# Mutating an antibody against the HscB J domain

The target is the J domain of the co-chaperone HscB homolog from Colwellia psychrerythraea: NYFQLFNIEVSFDVDLQQLSSSYQTLQKTVHPDKFAHASEQEQRIAVQKSAQINDAYQTLKNPLQRAEYILVQ

The starting antibody Fv is: VH: QVQLQQPGAELVKPGASVKMSCKASGYIFTLVKITWVKQRPGQGLEWIGDINLFLGFTNYNEKFKSKATLTVDTSSSTAYMQLRSLTSEDSAVYYCAREDLLPEDGNEVEIYWGQGTSVTVSS VL: DIVLTQSPVSLAVSLGQRATISCRASESLLLFGDNELYWYQQKPGQAPKLLIYRASNLESGIPARFSGSGSRTDFTLTIHPVEADDVATYYCQQTFTTPSTFGGGTKLEIK

In silico complex, binder last:
């Protein structure tokens, strides 16, 4: 789930600074320079993971979207 | 707190295969990279490869692609390396290491090393 | 492959003095503001022990007499003051690109 991705507890209240810091750390992991010598498939996976990290971040950053995500779970 | 448990020694015959484990205490997180390193007696450290569990792919040193296979069983928190077609050149200590890709303190690097498995290839 | 060349291959240093170990990379290790270079200490029969991450950051639990410096291709591990417990072999490692590589090692002895 999105909270596990950022190594935080499931909660309606989220420390946005901590969330932002975890987001930036994860995006560095998929940075294109890390994969400059990787196969096209590996580069595509990194792009897909970057998009997944961003989608999770935007959901948890927004209080309404975060609440909707929790209630659907 | 995190410890990587490796068997201390493996005695194997030439031409055989050996599969060694690297078991993490506690939970395996999907945000880890498991690295394997070879060290022959009196020699330096040699990177074999790693598994990035977040990205879901495995990288090998070309030198070891035909020798080693790296796998992970996330349900048991155990990484494995299989070495095949063993020769005396494979006699070495093999270390596993775990890097947490999103450590609790976001600015630190957390890398945990096993104590190594000594593989001896003899008739 | 990125080659890491360590110098010297060995050195002897008097207790209380400064030890300086060099690691030179064949390509820049700078990635998004961080140098992907790590320093390890290894004593006989033991696993490598991380000292310095990303060129200059001291790992938790490592004494402040260890420090790392440098950028891009030229990196230095400094031990000051040298203590008896520092007798070991020291390795640099790059994780900038696959395959990851280690330097050849530098053996530190007490004179």
């Amino acid at each position: 789930n999105y909270f596990q991705l950022f190594n935080i507890e499931v909660s309606f209240d989220v420390d946005l600074q901590q969330l932002s810091s975890s987001y930036q750390t994860l995006q560095k992991t998929v940075h294109p320079d890390k994969f400059a010598h990787a196969s096209e498939q590996e580069q595509r996976i990194a792009v897909q993971k970057s998009a997944q990290i961003n989608d999770a971040y935007q959901t948890l950053k927004n209080p309404l979207q975060r609440a909707e995500y929790i209630l659907v779970q | 707190q995190v410890q990587l448990q490796q068997p201390g020694a493996e005695l194997v015959k030439p031409g055989a295969s050996v599969k060694m484990s690297c078991k993490a205490s506690g939970y395996i997180f999907t945000l880890v990279k498991i690295t394997w390193v070879k060290q022959r007696p009196g020699q330096g450290l040699e990177w074999i490869g790693d598994i990035n569990l977040f990205l879901g792919f495995t990288n090998y040193n070309e030198k070891f692609k035909s020798k080693a296979t790296l796998t992970v069983d996330t349900s048991s928190s155990t990484a494995y390396m299989q070495l095949r077609s063993l020769t005396s050149e494979d006699s070495a200590v093999y270390y596993c290491a775990r890097e947490d890709l999103l450590p609790e303190d976001g600015n630190e690097v957390e890398i945990y090393w096993g104590q190594g498995t000594s593989v001896t290839v003899s008739s | 492959d990125i080659v890491l060349t360590q110098s010297p291959v060995s050195l002897a240093v008097s207790l209380g003095q400064r030890a300086t170990i060099s690691c030179r990379a064949s390509e820049s290790l700078l990635l998004f503001g961080d140098n992907e270079l790590y320093w390890y200490q290894q004593k006989p029969g033991q696993a490598p022990k991380l000292l310095i991450y990303r060129a200059s950051n001291l790992e938790s639990g490592i004494p402040a007499r260890f420090s790392g410096s440098g950028s891009r291709t030229d990196f230095t591990l400094t031990i000051h003051p040298v203590e008896a417990d520092d007798v070991a072999t020291y390795y640099c490692q790059q994780t900038f690109t696959t395959p990851s590589t280690f330097g050849g090692g530098t053996k530190l002895e007490i004179k």

Numbering is sequential along each chain. Antibody residues are marked heavy or light, and unmarked residues belong to the target.

The site is mostly helical. Heavy Phe54, Leu55 and Phe57 cover a largely hydrophobic surface that includes target Val30, Phe35 and Ile45, while heavy Leu102 lies against Phe6 and Leu26. Light Asp34 and light Glu36 form salt bridges with Lys28 and Lys34, respectively. All structures and outcomes here come from computation, not experiment.

## Trial 1: light F96R

Light Phe96, in CDR-L3, has no stable contact with the target. When F96R is introduced, the predicted complex is tighter, and this becomes the baseline. The arginine hydrogen-bonds to the Asp33 backbone, which phenylalanine's side chain cannot do, and this probably helps.

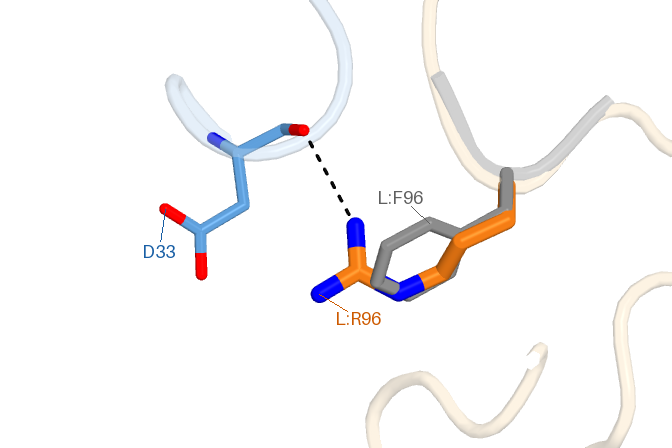
Light F96R near Asp33, with the old side chain gray, the new one orange and the target blue. Dashes in these pictures mark polar contacts in a single prediction; the text goes by what most predictions agree on, which may be fewer bonds.

## Trial 2: heavy F57T

Heavy Phe57, in CDR-H2, rests on Phe35 and Glu42. With F57T, the antibody is predicted to bind more loosely, so the baseline stands. Threonine touches Glu42 and Ile45 but misses Phe35, suggesting that the aromatic contact matters.

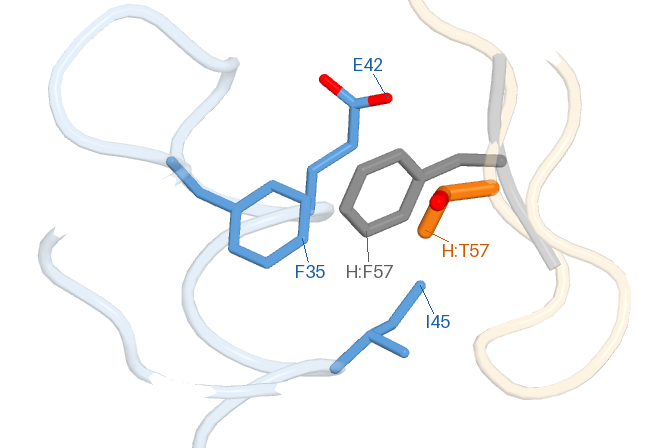
Heavy F57T with Phe35, Glu42 and Ile45.

## Trial 3: heavy L102E + light R96V

Heavy Leu102, in CDR-H3, nestles among Phe6, Ser22, Thr25 and Leu26, and light Arg96 bonds to Asp33. The computed verdict is strongly detrimental, and the pair is dropped. No reliable binding pose emerges. Burying a charge and removing a hydrogen bond could both contribute.

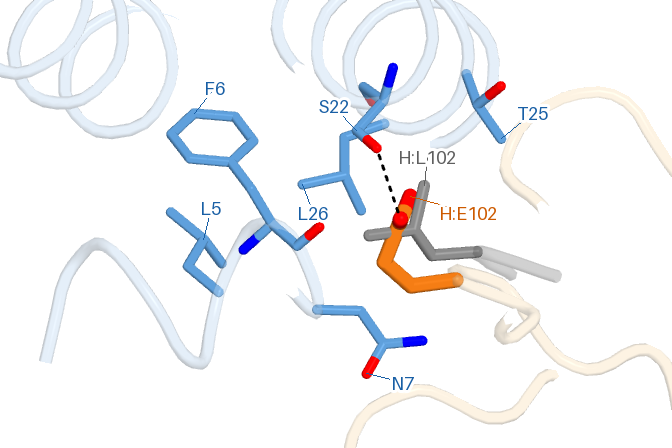
Heavy L102E with Phe6, Ser22, Thr25 and Leu26.

## Trial 4: heavy L31E + heavy L55Y + light F32H

Heavy Leu31 grazes Gln4, Leu5 and Leu26, heavy Leu55 contacts Val30, Phe35, Ala46 and Lys49, and light Phe32 meets Lys28 and His31. With these mutations, the predicted complex is far weaker, and the baseline stays. The pose is too uncertain to read, though each replacement adds polarity where a nonpolar side chain sat.

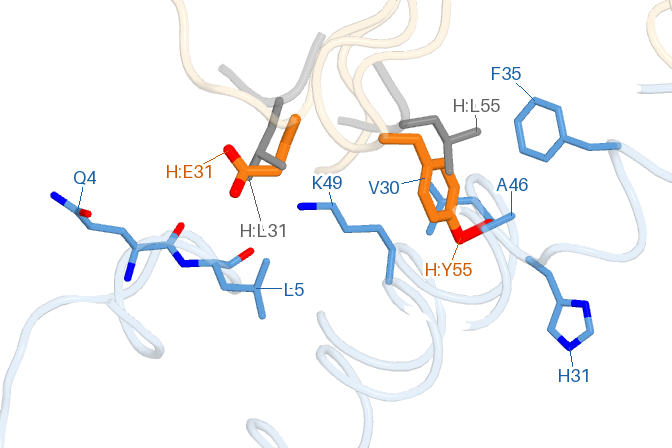
Heavy L55Y and L31E with target Leu5, Val30, Phe35 and Lys49.

## Trial 5: light E36D

Light Glu36, in CDR-L1, forms a salt bridge with Lys34. The variant is predicted to bind much like the baseline and is not kept. The shorter aspartate preserves the bridge, so charge may matter more than reach.

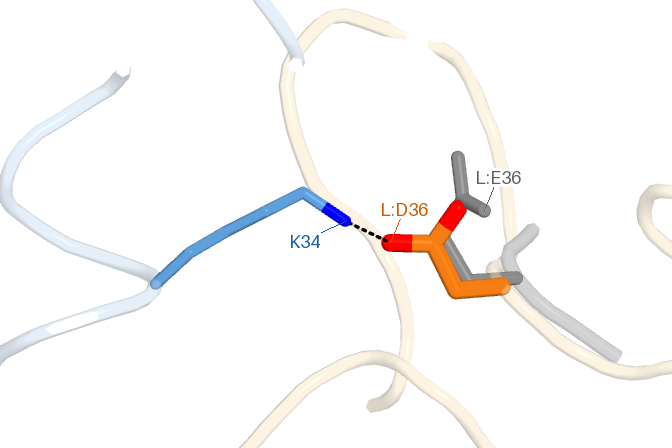
Light E36D with Lys34.

## Trial 6: heavy L55F + heavy L102G

Heavy Leu55 sits by Val30 and Phe35, and heavy Leu102 by Phe6 and Leu26. The modelled effect is severely detrimental, so neither mutation stays. The antibody cannot be placed reliably. Glycine may leave a cavity, or phenylalanine may crowd its neighbours.

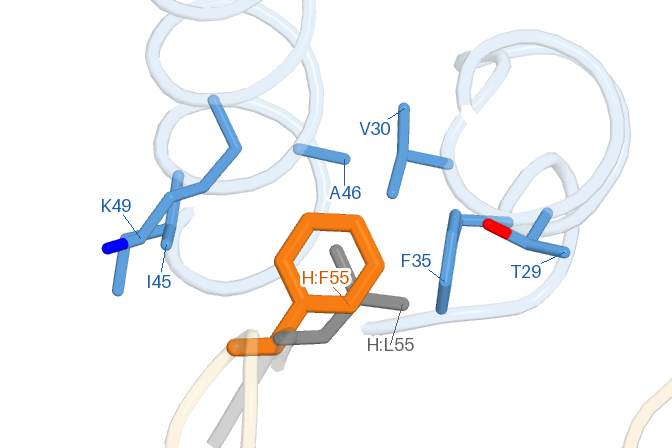
Heavy L55F with Val30, Phe35, Ala46 and Lys49.

## Trial 7: heavy L101Q + heavy L102S

Heavy Leu101 touches Thr29, while heavy Leu102 covers the patch around Leu26. When both turn polar, the predicted complex is weaker, and the leucines remain. Glutamine only brushes Thr25 and Thr29, and serine makes no lasting contact, pointing to lost hydrophobic packing.

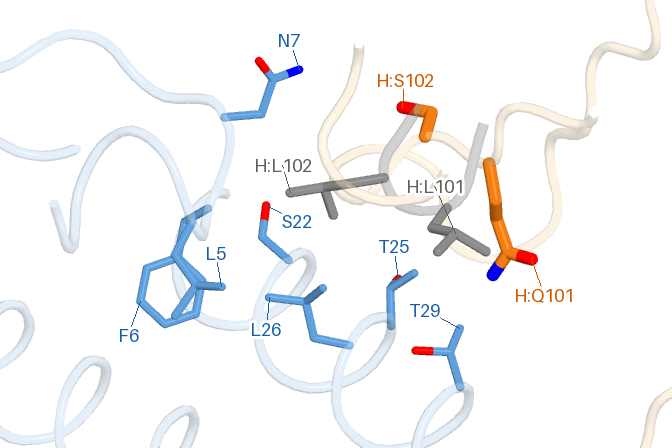
Heavy L102S and L101Q with target Phe6, Thr25, Leu26 and Thr29.

## Trial 8: heavy F57T + heavy G106L

Heavy Phe57 lies on Phe35 and Glu42, and heavy Gly106, in CDR-H3, makes a backbone hydrogen bond to Thr25. This variant is expected to bind more loosely and is set aside. Leucine reaches Ser21 and Ser22, but threonine touches only Ile45. The added packing apparently cannot offset the missing ring.

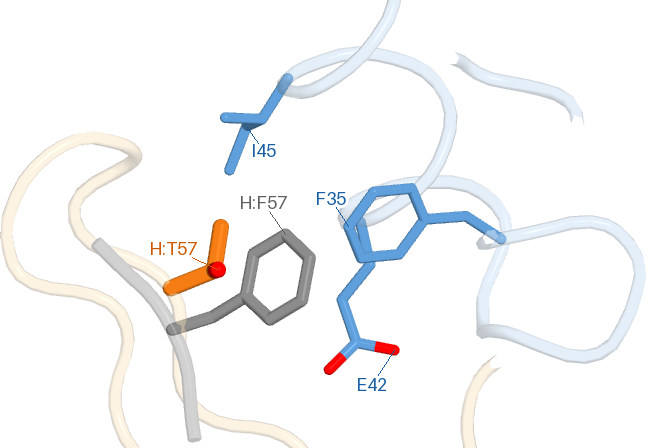
Heavy F57T with Phe35, Glu42 and Ile45.

## Trial 9: heavy F57V + light L31K

Heavy Phe57 contacts Phe35 and Glu42, and light Leu31 leans on Lys34. The computed verdict is strongly detrimental, leaving the baseline unchanged. Without a trustworthy pose, the cause is conjecture: valine lacks the ring's reach, and the new lysine may repel Lys34.

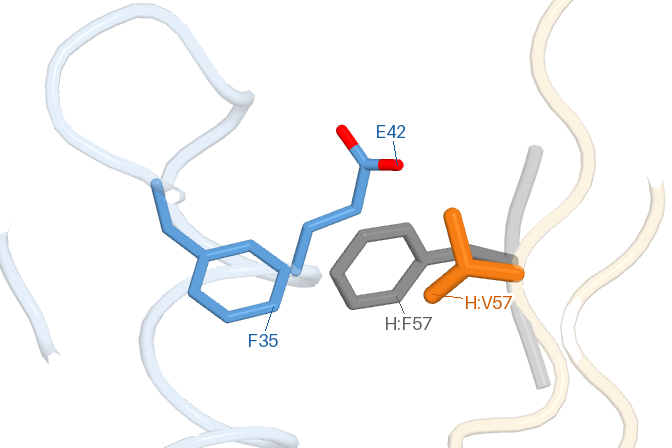
Heavy F57V with Phe35 and Glu42.

## Trial 10: heavy F54L + heavy G106L

Heavy Phe54, in CDR-H2, touches Leu5, Val30, Lys49 and Ile53, with a backbone hydrogen bond to Lys49. Heavy Gly106 bonds to Thr25. When both become leucine, the predicted complex is tighter, and the pair joins the baseline.

Heavy Leu54 keeps only the packing against Val30 and Lys49, while heavy Leu106 gains Ser21 and Ser22. Either reduced bulk in CDR-H2 or wider coverage by CDR-H3 could explain the gain.

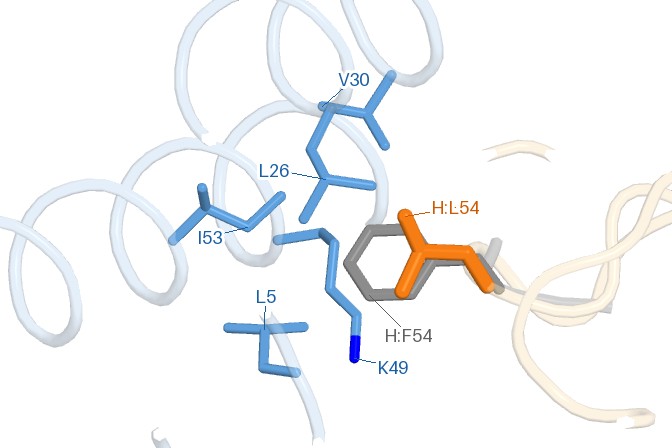
Heavy F54L with Leu5, Val30, Lys49 and Ile53.

## Trial 11: heavy L54A + light F32M

Heavy Leu54 contacts Val30 and Lys49, and light Phe32, in CDR-L1, contacts Lys28 and His31. The variant is predicted to bind more tightly and becomes the baseline.

Methionine keeps the same partners, and alanine just skims Leu5, but the neighbouring contacts shift. Heavy Leu55 moves onto Ile53 and gains a backbone hydrogen bond to Lys49, leaving heavy Phe57 to cover Val30, Phe35, Ile45 and Ala46. The small alanine may let the loop settle differently, although its effect cannot be separated from methionine's.

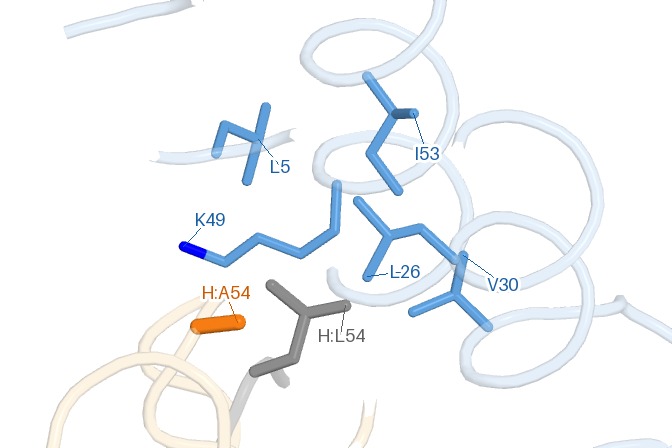
Heavy L54A with Leu5, Val30 and Lys49.

## Trial 12: heavy L55N + heavy L106T

Heavy Leu55 now engages Ile53 and Lys49, and heavy Leu106 touches Ser21. The modelled effect is severely detrimental, and both leucines stay. No dependable pose results, but smaller, more polar side chains plausibly give up packing in both loops.

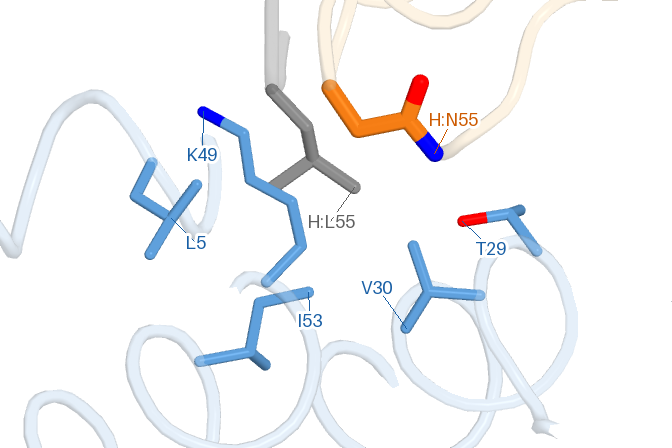
Heavy L55N with Val30, Lys49 and Ile53.

## Trial 13: heavy K33I + heavy F57T + light T95D

Heavy Lys33 has no stable target contact, heavy Phe57 covers the patch around Phe35, and light Thr95 makes a backbone hydrogen bond to Lys34. When these mutations are introduced, the predicted complex is weaker, and the baseline holds.

Isoleucine grazes Thr29, and aspartate adds a salt bridge to Lys34. Heavy Thr57 leaves the hydrophobic patch for Lys49, which is the likeliest cost.

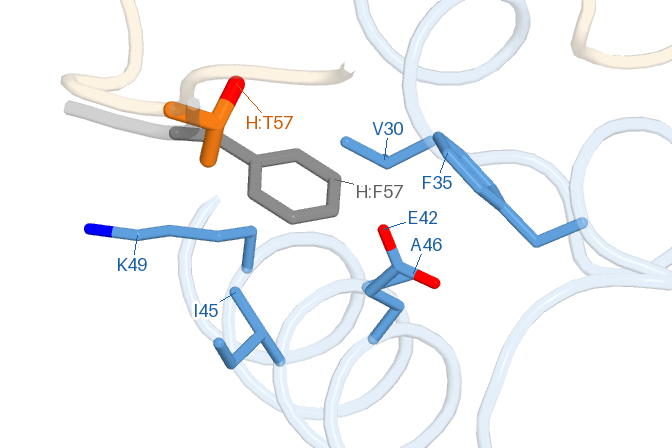
Heavy F57T with Val30, Phe35, Ile45 and Lys49.

## Trial 14: heavy F57T

Here only heavy Phe57 changes, where it meets Val30, Phe35, Ile45 and Ala46. The variant is predicted to bind far more loosely and is discarded. Threonine again touches only Lys49, and new light-chain contacts with His37 do not compensate. The penalty exceeds that of trial 2, perhaps because the ring now carries more of the interface. The milder loss in trial 13 suggests that one or both companion mutations helped there.

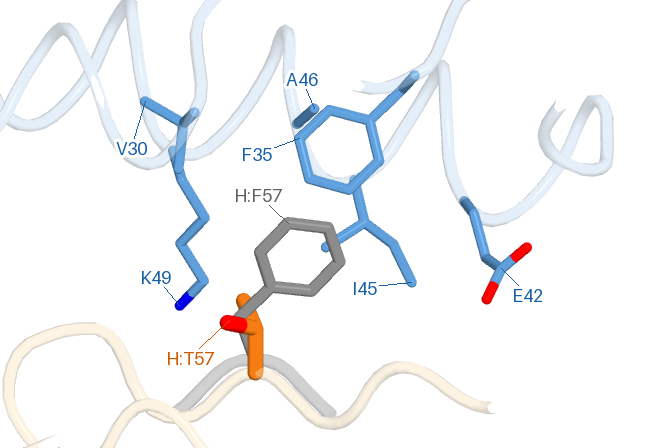
Heavy F57T with Val30, Phe35, Ala46 and Lys49.

## Trial 15: heavy I28N + heavy T58I + light T95D

Heavy Ile28 and heavy Thr58 make no lasting target contact, while light Thr95, in CDR-L3, bonds to Lys34. The computed verdict is beneficial, and all three mutations enter the baseline. Aspartate keeps the backbone hydrogen bond and adds a salt bridge to Lys34. That is a plausible cause, but the heavy mutations, still without stable contacts, could act indirectly.

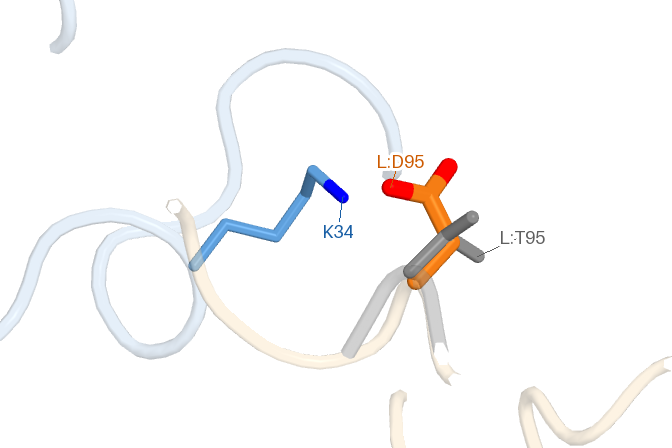
Light T95D with Lys34.

## Trial 16: heavy A54L + heavy F57T

Heavy Ala54 skims Leu5, and heavy Phe57 spans Val30, Phe35, Ile45 and Ala46. With both mutations, the predicted complex is far weaker, and the baseline stands. Leucine reaches Leu26, threonine retains only Ile45, and heavy Asn52 loses its hydrogen bond to Thr29. Bulk elsewhere in the loop seems unable to replace the ring.

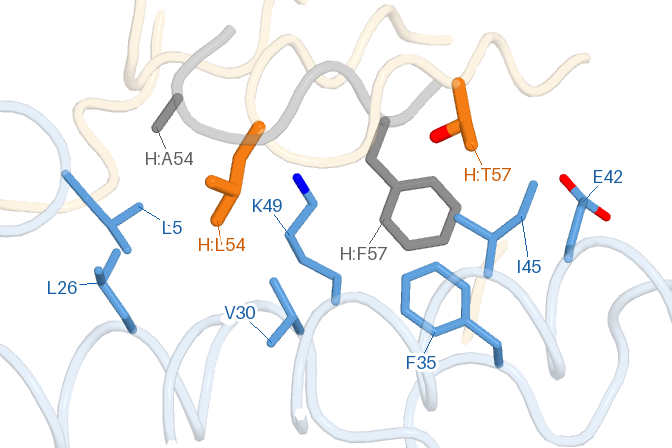
Heavy F57T and A54L with target Leu26, Val30, Phe35 and Ile45.

## The resulting design

The best design comes from trial 15 and is predicted to bind far better than the start. It carries heavy I28N + F54A + T58I + G106L and light F32M + T95D + F96R.

Its sequence is: VH: QVQLQQPGAELVKPGASVKMSCKASGYNFTLVKITWVKQRPGQGLEWIGDINLALGFINYNEKFKSKATLTVDTSSSTAYMQLRSLTSEDSAVYYCAREDLLPEDLNEVEIYWGQGTSVTVSS VL: DIVLTQSPVSLAVSLGQRATISCRASESLLLMGDNELYWYQQKPGQAPKLLIYRASNLESGIPARFSGSGSRTDFTLTIHPVEADDVATYYCQQDRTTPSTFGGGTKLEIK

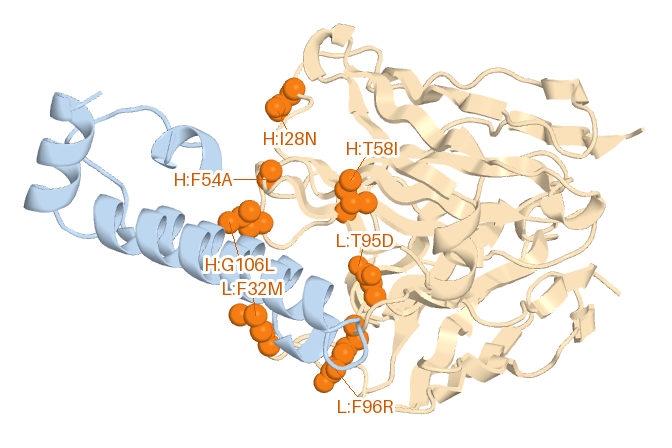
The final complex, with the target pale blue, the antibody pale orange and the changed side chains as orange spheres.

## What this target wants

The predictions favor hydrophobic anchors on the heavy chain: an aromatic ring at heavy 57 against Val30, Phe35, Ile45 and Ala46, and leucine at heavy 102 against Phe6 and Leu26. Leucines at heavy 55 and 106 and a small side chain at heavy 54 accompany them. Of these positions, only heavy 57 is tested alone, so the other preferences are less certain.

On the light chain, they favor complementary charges. In the final model, light Arg96 pairs with Asp33, light Asp95 with Lys34, and light Asp34 and light Glu36 with Lys28.

The predictions argue against shrinking heavy 57, putting polar residues or glycine at heavy 102 and, more tentatively, making heavy 55 polar or aromatic or placing a positive charge at light 31.